# Fitting an antibody to the helical face of RelE

A leucine on one helix of the addiction module toxin RelE, from Coriobacteriaceae, marks the spot where the heavy-chain loops of our starting antibody converge. It belongs to a hydrophobic patch bordered by acidic residues and arginines.

The target sequence is: MAYKLEILESARRDEEDIVRYLARDAGSPAAALKFMDELDARAHSIQLSPFSRPLCLDASLAEAGYRSFAIMSYVVLYLVKEDTVYIARIFHQRQDYAGYVYVDESN

The starting antibody Fv is: VH: QITLKESGPTLVKPTQTLTLTCTFSGFSRSLSSNVMSWIRQPPGKALEWLALILTRKANINNPSLKSRLTVTKDTSKNQVVLTMTNMDPVDTATYYCARMTATLGSDYWGQGTLVTVSS VL: DIQMTQSPSSLSTSVGDRVTITCRASQGTDNYLAWYQQKPGKAPKLLIYETSMRHSGVASRFSGSGSGTDFTFTISSLQPEDVATYFCQQLSDKSFTFGQGTKLEIK

All structures here are predicted, and every effect on binding is computed from them rather than measured. Numbering runs sequentially along each chain, without a standard antibody scheme.

That leucine is the target's Leu33, and Met36 and Val19 extend the patch. Each round makes a substitution in the best design so far, called the reference.

## Around CDR-H1, CDR-L1 and CDR-H3

Heavy-chain Ser32, in CDR-H1, only grazes the target's Arg12, Met36 and Asp40. After Ser32Leu, does predicted binding go down?

No, it stays about level, and the reference keeps serine. Leucine rests against the target's Glu15, while heavy-chain Ala58 loses contact with the target's Arg20. The gain and loss may cancel.

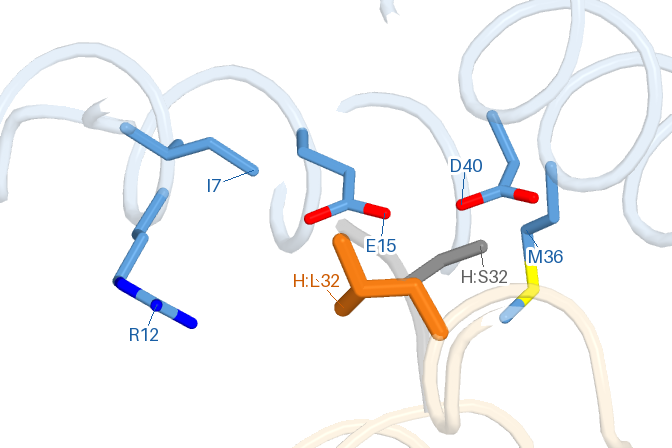
Heavy-chain Ser32Leu, with the old side chain in gray, the new one in orange, and target Ile7, Arg12, Glu15, Met36 and Asp40 in blue. The close-ups each come from a single predicted structure, whose polar contacts are dashed; the text counts only contacts that most of the models share.

Light-chain Tyr32, in CDR-L1, lies against the target's Ala30. Which way does predicted affinity move with Tyr32Ala?

Downward, so tyrosine stays. The variant cannot be placed reliably on the target, but a lone methyl group is probably too short to cover the surface that the ring reaches.

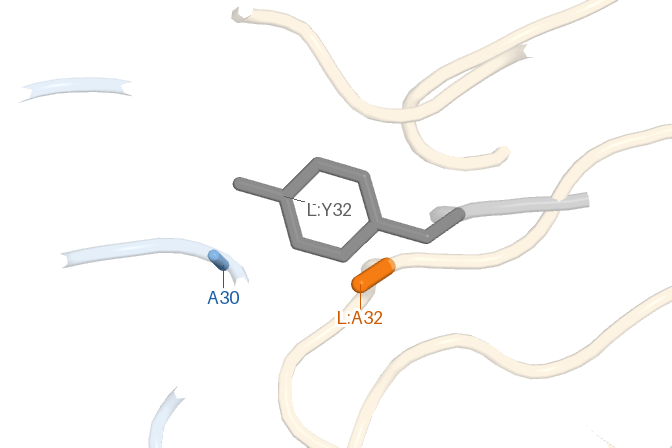
Light-chain Tyr32Ala beside target Ala30.

Heavy-chain Ala102, in CDR-H3, touches the target's Leu33 and Asp37. If Ala102Ser is made, does binding suffer?

No, it is predicted to hold steady, and the substitution is not kept. Serine retains both contacts and hydrogen-bonds to Asp37, while heavy-chain Ile60 parts from the target's Pro29. A new hydrogen bond may bring little when both partners must give up water to form it.

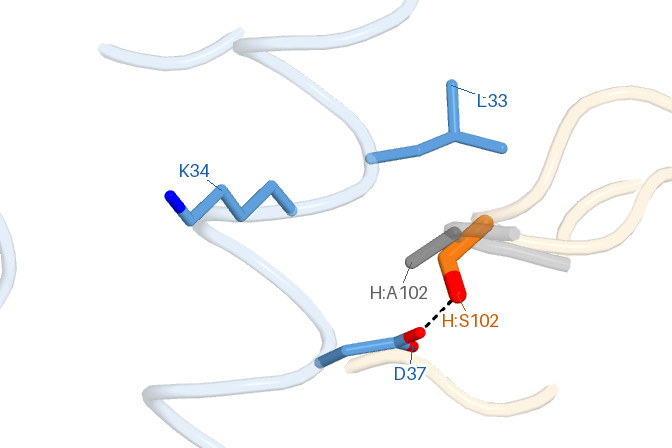
Heavy-chain Ala102Ser with target Leu33, Lys34 and Asp37.

Heavy-chain Leu31, in CDR-H1, sits among the target's Leu5, Ile7, Leu39 and Ala43, and its backbone hydrogen-bonds to Asp40. Does Leu31Val leave binding intact?

Yes, and predicted binding improves, so this design becomes the reference. Valine keeps those contacts except Ile7 and adds a backbone hydrogen bond to the target's Arg12. Next door, heavy-chain Ser32 now meets the target's Met36 and bonds to Glu15 and Asp40. The shorter side chain may let the loop settle closer, outweighing a lost salt bridge between heavy-chain Arg56 and the target's Glu9.

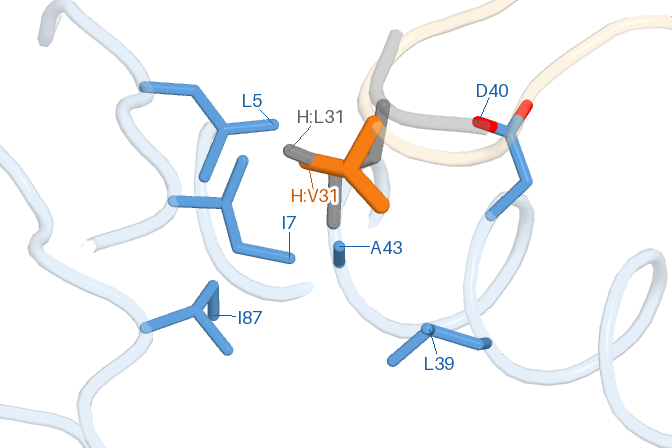
Heavy-chain Leu31Val among target Leu5, Ile7, Leu39, Asp40, Ala43 and Ile87.

## CDR-H2 and the light-chain edge

Heavy-chain Ala58, in CDR-H2, leans on the target's Arg20. True or false: with Ala58Pro, the antibody is expected to bind less well than the reference.

True, and by a wide margin, so proline is dropped. No dependable arrangement of the complex emerges. Proline restricts the backbone and removes its amide hydrogen, which may distort this loop.

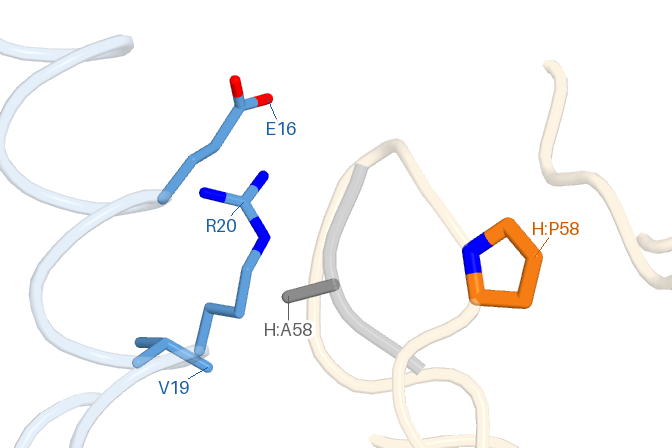
Heavy-chain Ala58Pro, overlaid on the earlier design's pose, with target Glu16, Val19 and Arg20.

In the same loop, heavy-chain Thr55 fits against the target's Glu16, Val19 and Met36. After Thr55Phe, does predicted binding fall?

Yes, it falls, and threonine stays. The ring lies along the target's Arg12, Glu15 and Glu16, leaving the hydrophobic patch for charged neighbors. Other CDR-H2 residues gain polar contacts, but heavy-chain Arg29 loses its hold on the target's Asp37 and Asp40, and heavy-chain Ser30 its backbone bond to Asp40. Accommodating the ring seems to cost CDR-H1 some of its fit.

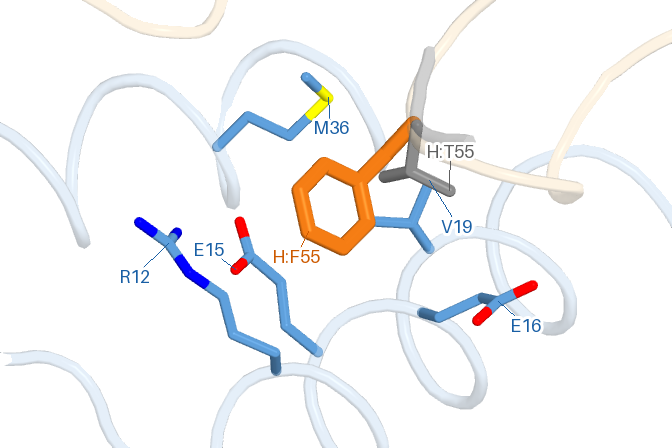
Heavy-chain Thr55Phe with target Arg12, Glu15, Glu16, Val19 and Met36.

Light-chain Phe96, in CDR-L3, covers the target's Pro29. In which direction does computed affinity move with Phe96Met?

It stays about where it is, and the reference keeps phenylalanine. Methionine also reaches Pro29, suggesting that a flexible hydrophobic side chain can stand in for the ring. Heavy-chain Lys57 gains a backbone bond to the target's Glu16, while heavy-chain Thr55 and Ala102 lose some packing.

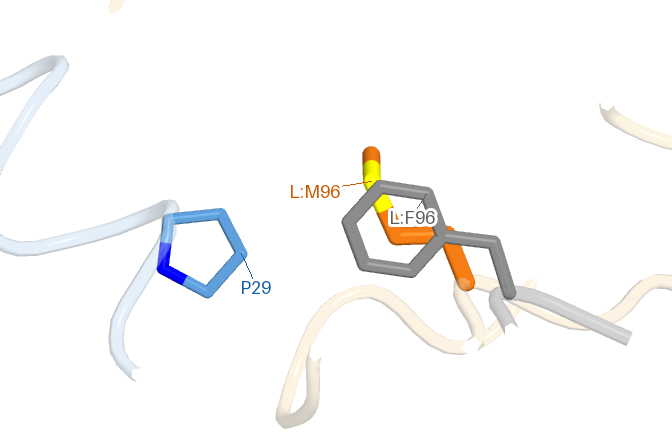
Light-chain Phe96Met next to target Pro29.

## CDR-H1 along the central helix

Heavy-chain Val35 rests on the target's Leu33 and Met36. If Val35Tyr is made, does binding suffer?

Yes, it is predicted to suffer, so valine remains. Tyrosine keeps both contacts and hydrogen-bonds to the target's Asp37. However, heavy-chain Ser30 and Val31 lose their backbone bonds to the target's Asp40, and Val31 its bond to Arg12. The larger side chain probably props the loop away from the helix.

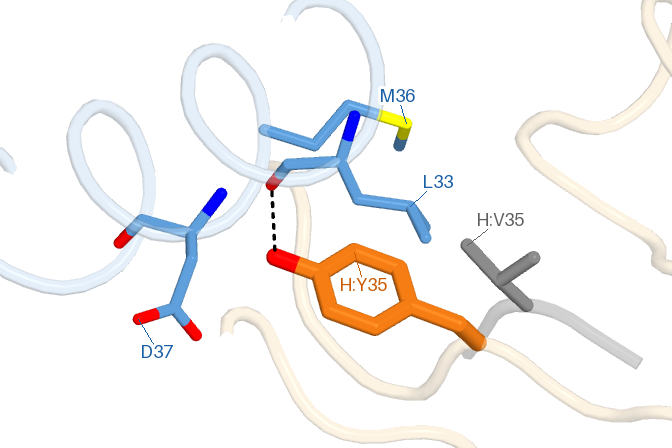
Heavy-chain Val35Tyr with target Leu33, Met36 and Asp37.

In the current reference, heavy-chain Ser32 nestles against the target's Met36 and Asp40, hydrogen-bonding with both and with Glu15. Does Ser32Tyr leave binding intact?

No, it impairs modelled binding and is set aside. Tyrosine contacts the target's Ile7, Glu15, Leu39 and Asp40 and keeps the backbone bond to Asp40, but the bonds to Glu15 and the Met36 backbone vanish. Heavy-chain Arg29 and Ser30 lose contacts too. Leucine's neutral result comes from a design without this network, so serine may now have more to lose.

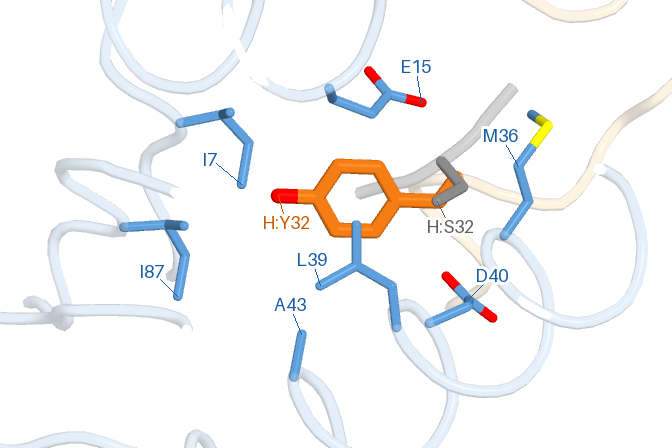
Heavy-chain Ser32Tyr among target Ile7, Glu15, Met36, Leu39 and Asp40.

## CDR-H2 and the surface around Val19

Heavy-chain Thr55 touches both the target's acidic Glu16 and its hydrophobic Val19 and Met36. True or false: with Thr55Ile, predicted binding falls short of the reference.

True, it falls far short, and the substitution is discarded. The modelled complex is too uncertain to supply contacts. Isoleucine and phenylalanine both add bulk and remove the hydroxyl, so this position may need a small, partly polar residue.

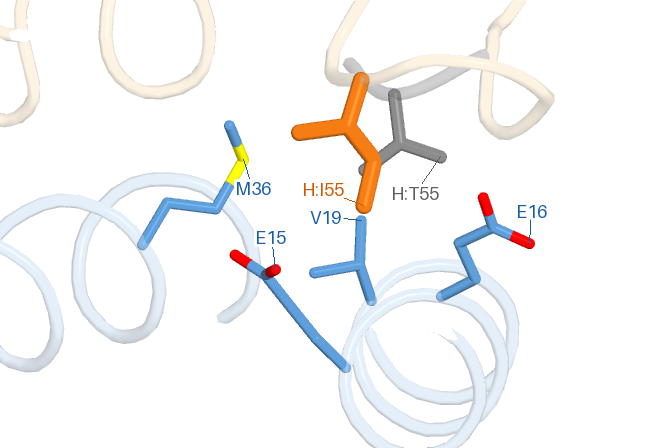
Heavy-chain Thr55Ile with target Glu15, Glu16, Val19 and Met36.

Heavy-chain Leu54 presses against the target's Val19 and Met36. After Leu54Trp, does predicted binding go down?

Yes, it drops sharply, so leucine stays. Tryptophan keeps both partners and also reaches the target's Ala23, Pro29, Ala32 and Leu33. Yet heavy-chain Val31 loses its backbone bonds to the target's Arg12 and Asp40, and heavy-chain Arg29 its salt bridge to Asp37. The big ring may act as a wedge, gaining local contact while displacing CDR-H1.

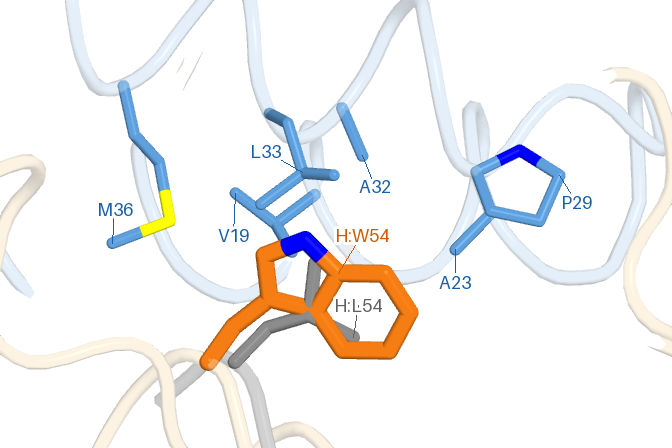
Heavy-chain Leu54Trp among target Val19, Ala23, Pro29, Ala32, Leu33 and Met36.

Heavy-chain Ile60 meets the target's Ala23 and Pro29. Which way does expected affinity move with Ile60Val?

Hardly at all, and the reference is unchanged. Valine only brushes the target's Ala23 and Arg24, and heavy-chain Ala102 loses touch with the target's Lys34. The packing that isoleucine provides here apparently contributes little.

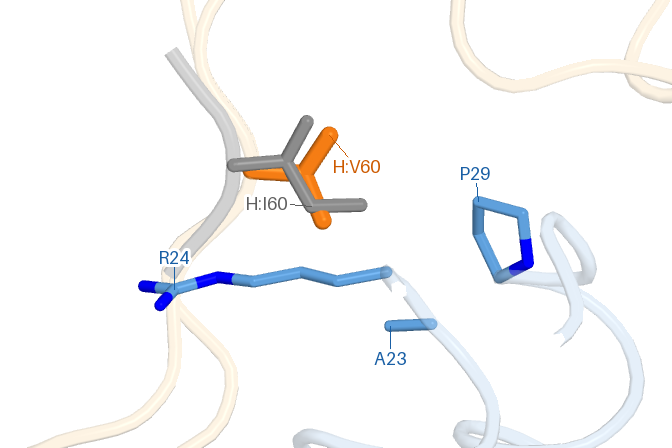
Heavy-chain Ile60Val near target Ala23, Arg24 and Pro29.

Heavy-chain Ala58 offers just a methyl group to the target's Arg20. If Ala58His is made, does binding suffer?

Yes, the prediction is much weaker binding, and histidine is not kept. It still touches Arg20 but finds no new partner. Although heavy-chain Ser30 gains a bond to the target's Asp40, heavy-chain Val31 loses its bond to Arg12, and heavy-chain Ser32 its bonds to Met36 and Asp40. The polar ring may fit awkwardly enough to shift the neighboring loop.

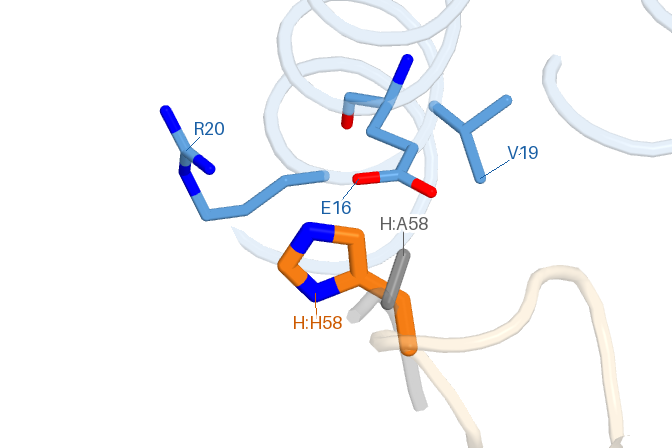
Heavy-chain Ala58His with target Glu16, Val19 and Arg20.

## The hydrophobic patch and its rim

Heavy-chain Val35 faces the middle of the patch, on the target's Leu33 and Met36. Does Val35Trp leave binding intact?

No, it severely impairs predicted binding, and valine stays. The antibody has no trustworthy placement in this round. Together with the tyrosine result, this suggests too little room for an aromatic ring.

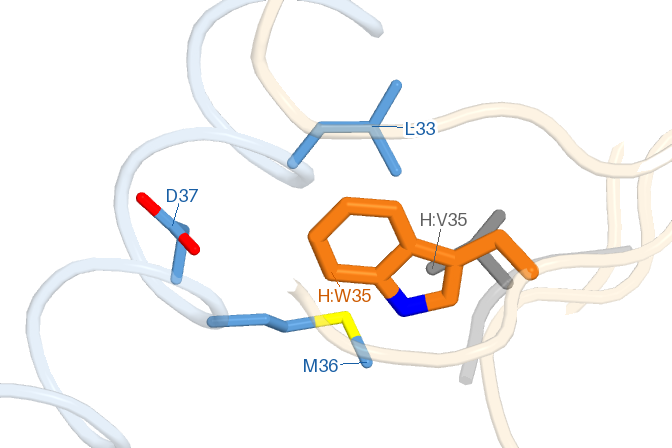
Heavy-chain Val35Trp beside target Leu33, Met36 and Asp37.

Heavy-chain Thr101, in CDR-H3, makes only glancing contact with the target's Leu33 and Asp37. True or false: with Thr101Val, the antibody is predicted to bind less well than the reference.

True, so threonine is retained. Valine skims Asp37, heavy-chain Leu104 loses the target's Ala30, and light-chain Lys94 picks up the target's Pro29. These small shifts do not clearly explain the loss.

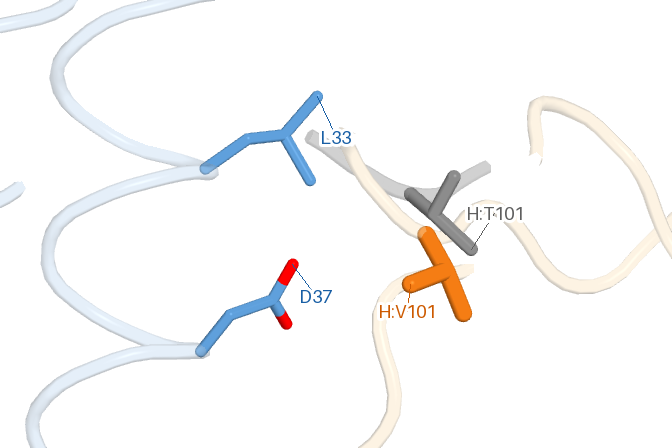
Heavy-chain Thr101Val with target Leu33 and Asp37.

Heavy-chain Leu54 spans the target's Val19 and Met36. After Leu54Val, does computed binding decline?

Yes, steeply, and the reference keeps leucine. No reliable binding geometry is found. Valine may be too short to bridge the patch, and since tryptophan also fares badly, the position appears to need a close match in size and shape.

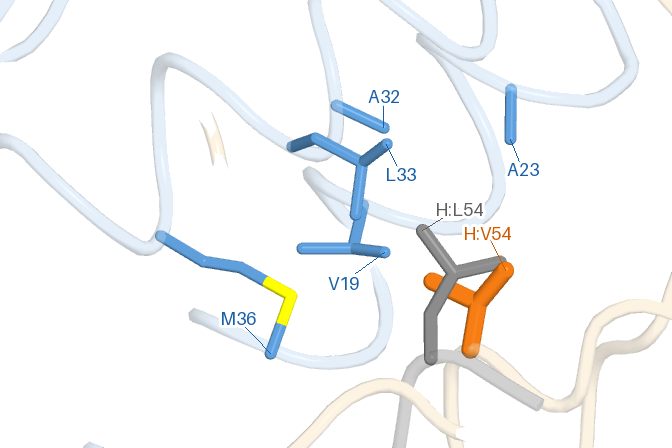
Heavy-chain Leu54Val among target Val19, Ala23, Ala32, Leu33 and Met36.

At the rim of the patch, heavy-chain Ala58 contacts the target's Arg20. In which direction does predicted affinity move with Ala58Val?

Upward, and this design becomes the reference. Valine keeps Arg20 and also reaches the target's Glu16 and Val19, although heavy-chain Ala102 loses its contact with the target's Lys34 and its backbone bond to Asp37. A compact, branched side chain probably fills spare room without proline's backbone constraint or histidine's polar ring.

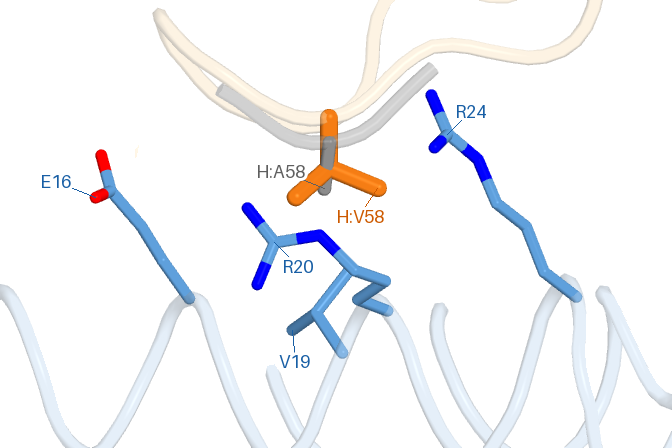
Heavy-chain Ala58Val with target Glu16, Val19, Arg20 and Arg24.

## The whole interface

The best design carries heavy-chain Leu31Val + Ala58Val. It is predicted to bind far better than the starting antibody, with moderate confidence in the modelled interface.

Its sequence is: VH: QITLKESGPTLVKPTQTLTLTCTFSGFSRSVSSNVMSWIRQPPGKALEWLALILTRKVNINNPSLKSRLTVTKDTSKNQVVLTMTNMDPVDTATYYCARMTATLGSDYWGQGTLVTVSS VL: DIQMTQSPSSLSTSVGDRVTITCRASQGTDNYLAWYQQKPGKAPKLLIYETSMRHSGVASRFSGSGSGTDFTFTISSLQPEDVATYFCQQLSDKSFTFGQGTKLEIK

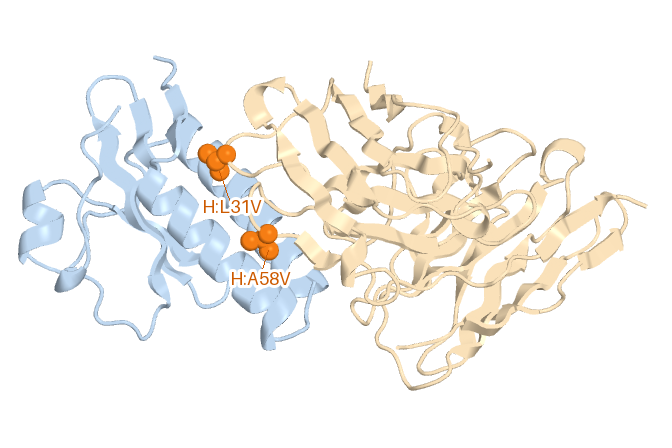
The final complex, with the target in pale blue, the antibody in pale orange, and the side chains of heavy-chain Leu31Val + Ala58Val as orange spheres.

Against this face of RelE, the predictions favor compact side chains that let the loops lie close. In CDR-H1, that means heavy-chain Val31 among the target's Leu5, Ile7, Leu39 and Ala43, a small, polar heavy-chain Ser32 bonding to the target's Glu15 and Met36, and a loop backbone within reach of the target's Asp40.

Over the target's Val19, Leu33 and Met36, they favor aliphatic residues of matched size, namely heavy-chain Val35, Leu54 and Val58, alongside the small, partly polar heavy-chain Thr55. They also favor keeping light-chain Tyr32 and heavy-chain Thr101, while heavy-chain positions 60 and 102 and light-chain position 96 tolerate the conservative substitutions tried.

The predictions argue against aromatic rings at heavy-chain positions 32, 35, 54, 55 and 58, and against valine at 54, isoleucine at 55 or proline at 58. Added contact at one position tends not to pay when CDR-H1 loses its hydrogen bonds to the target.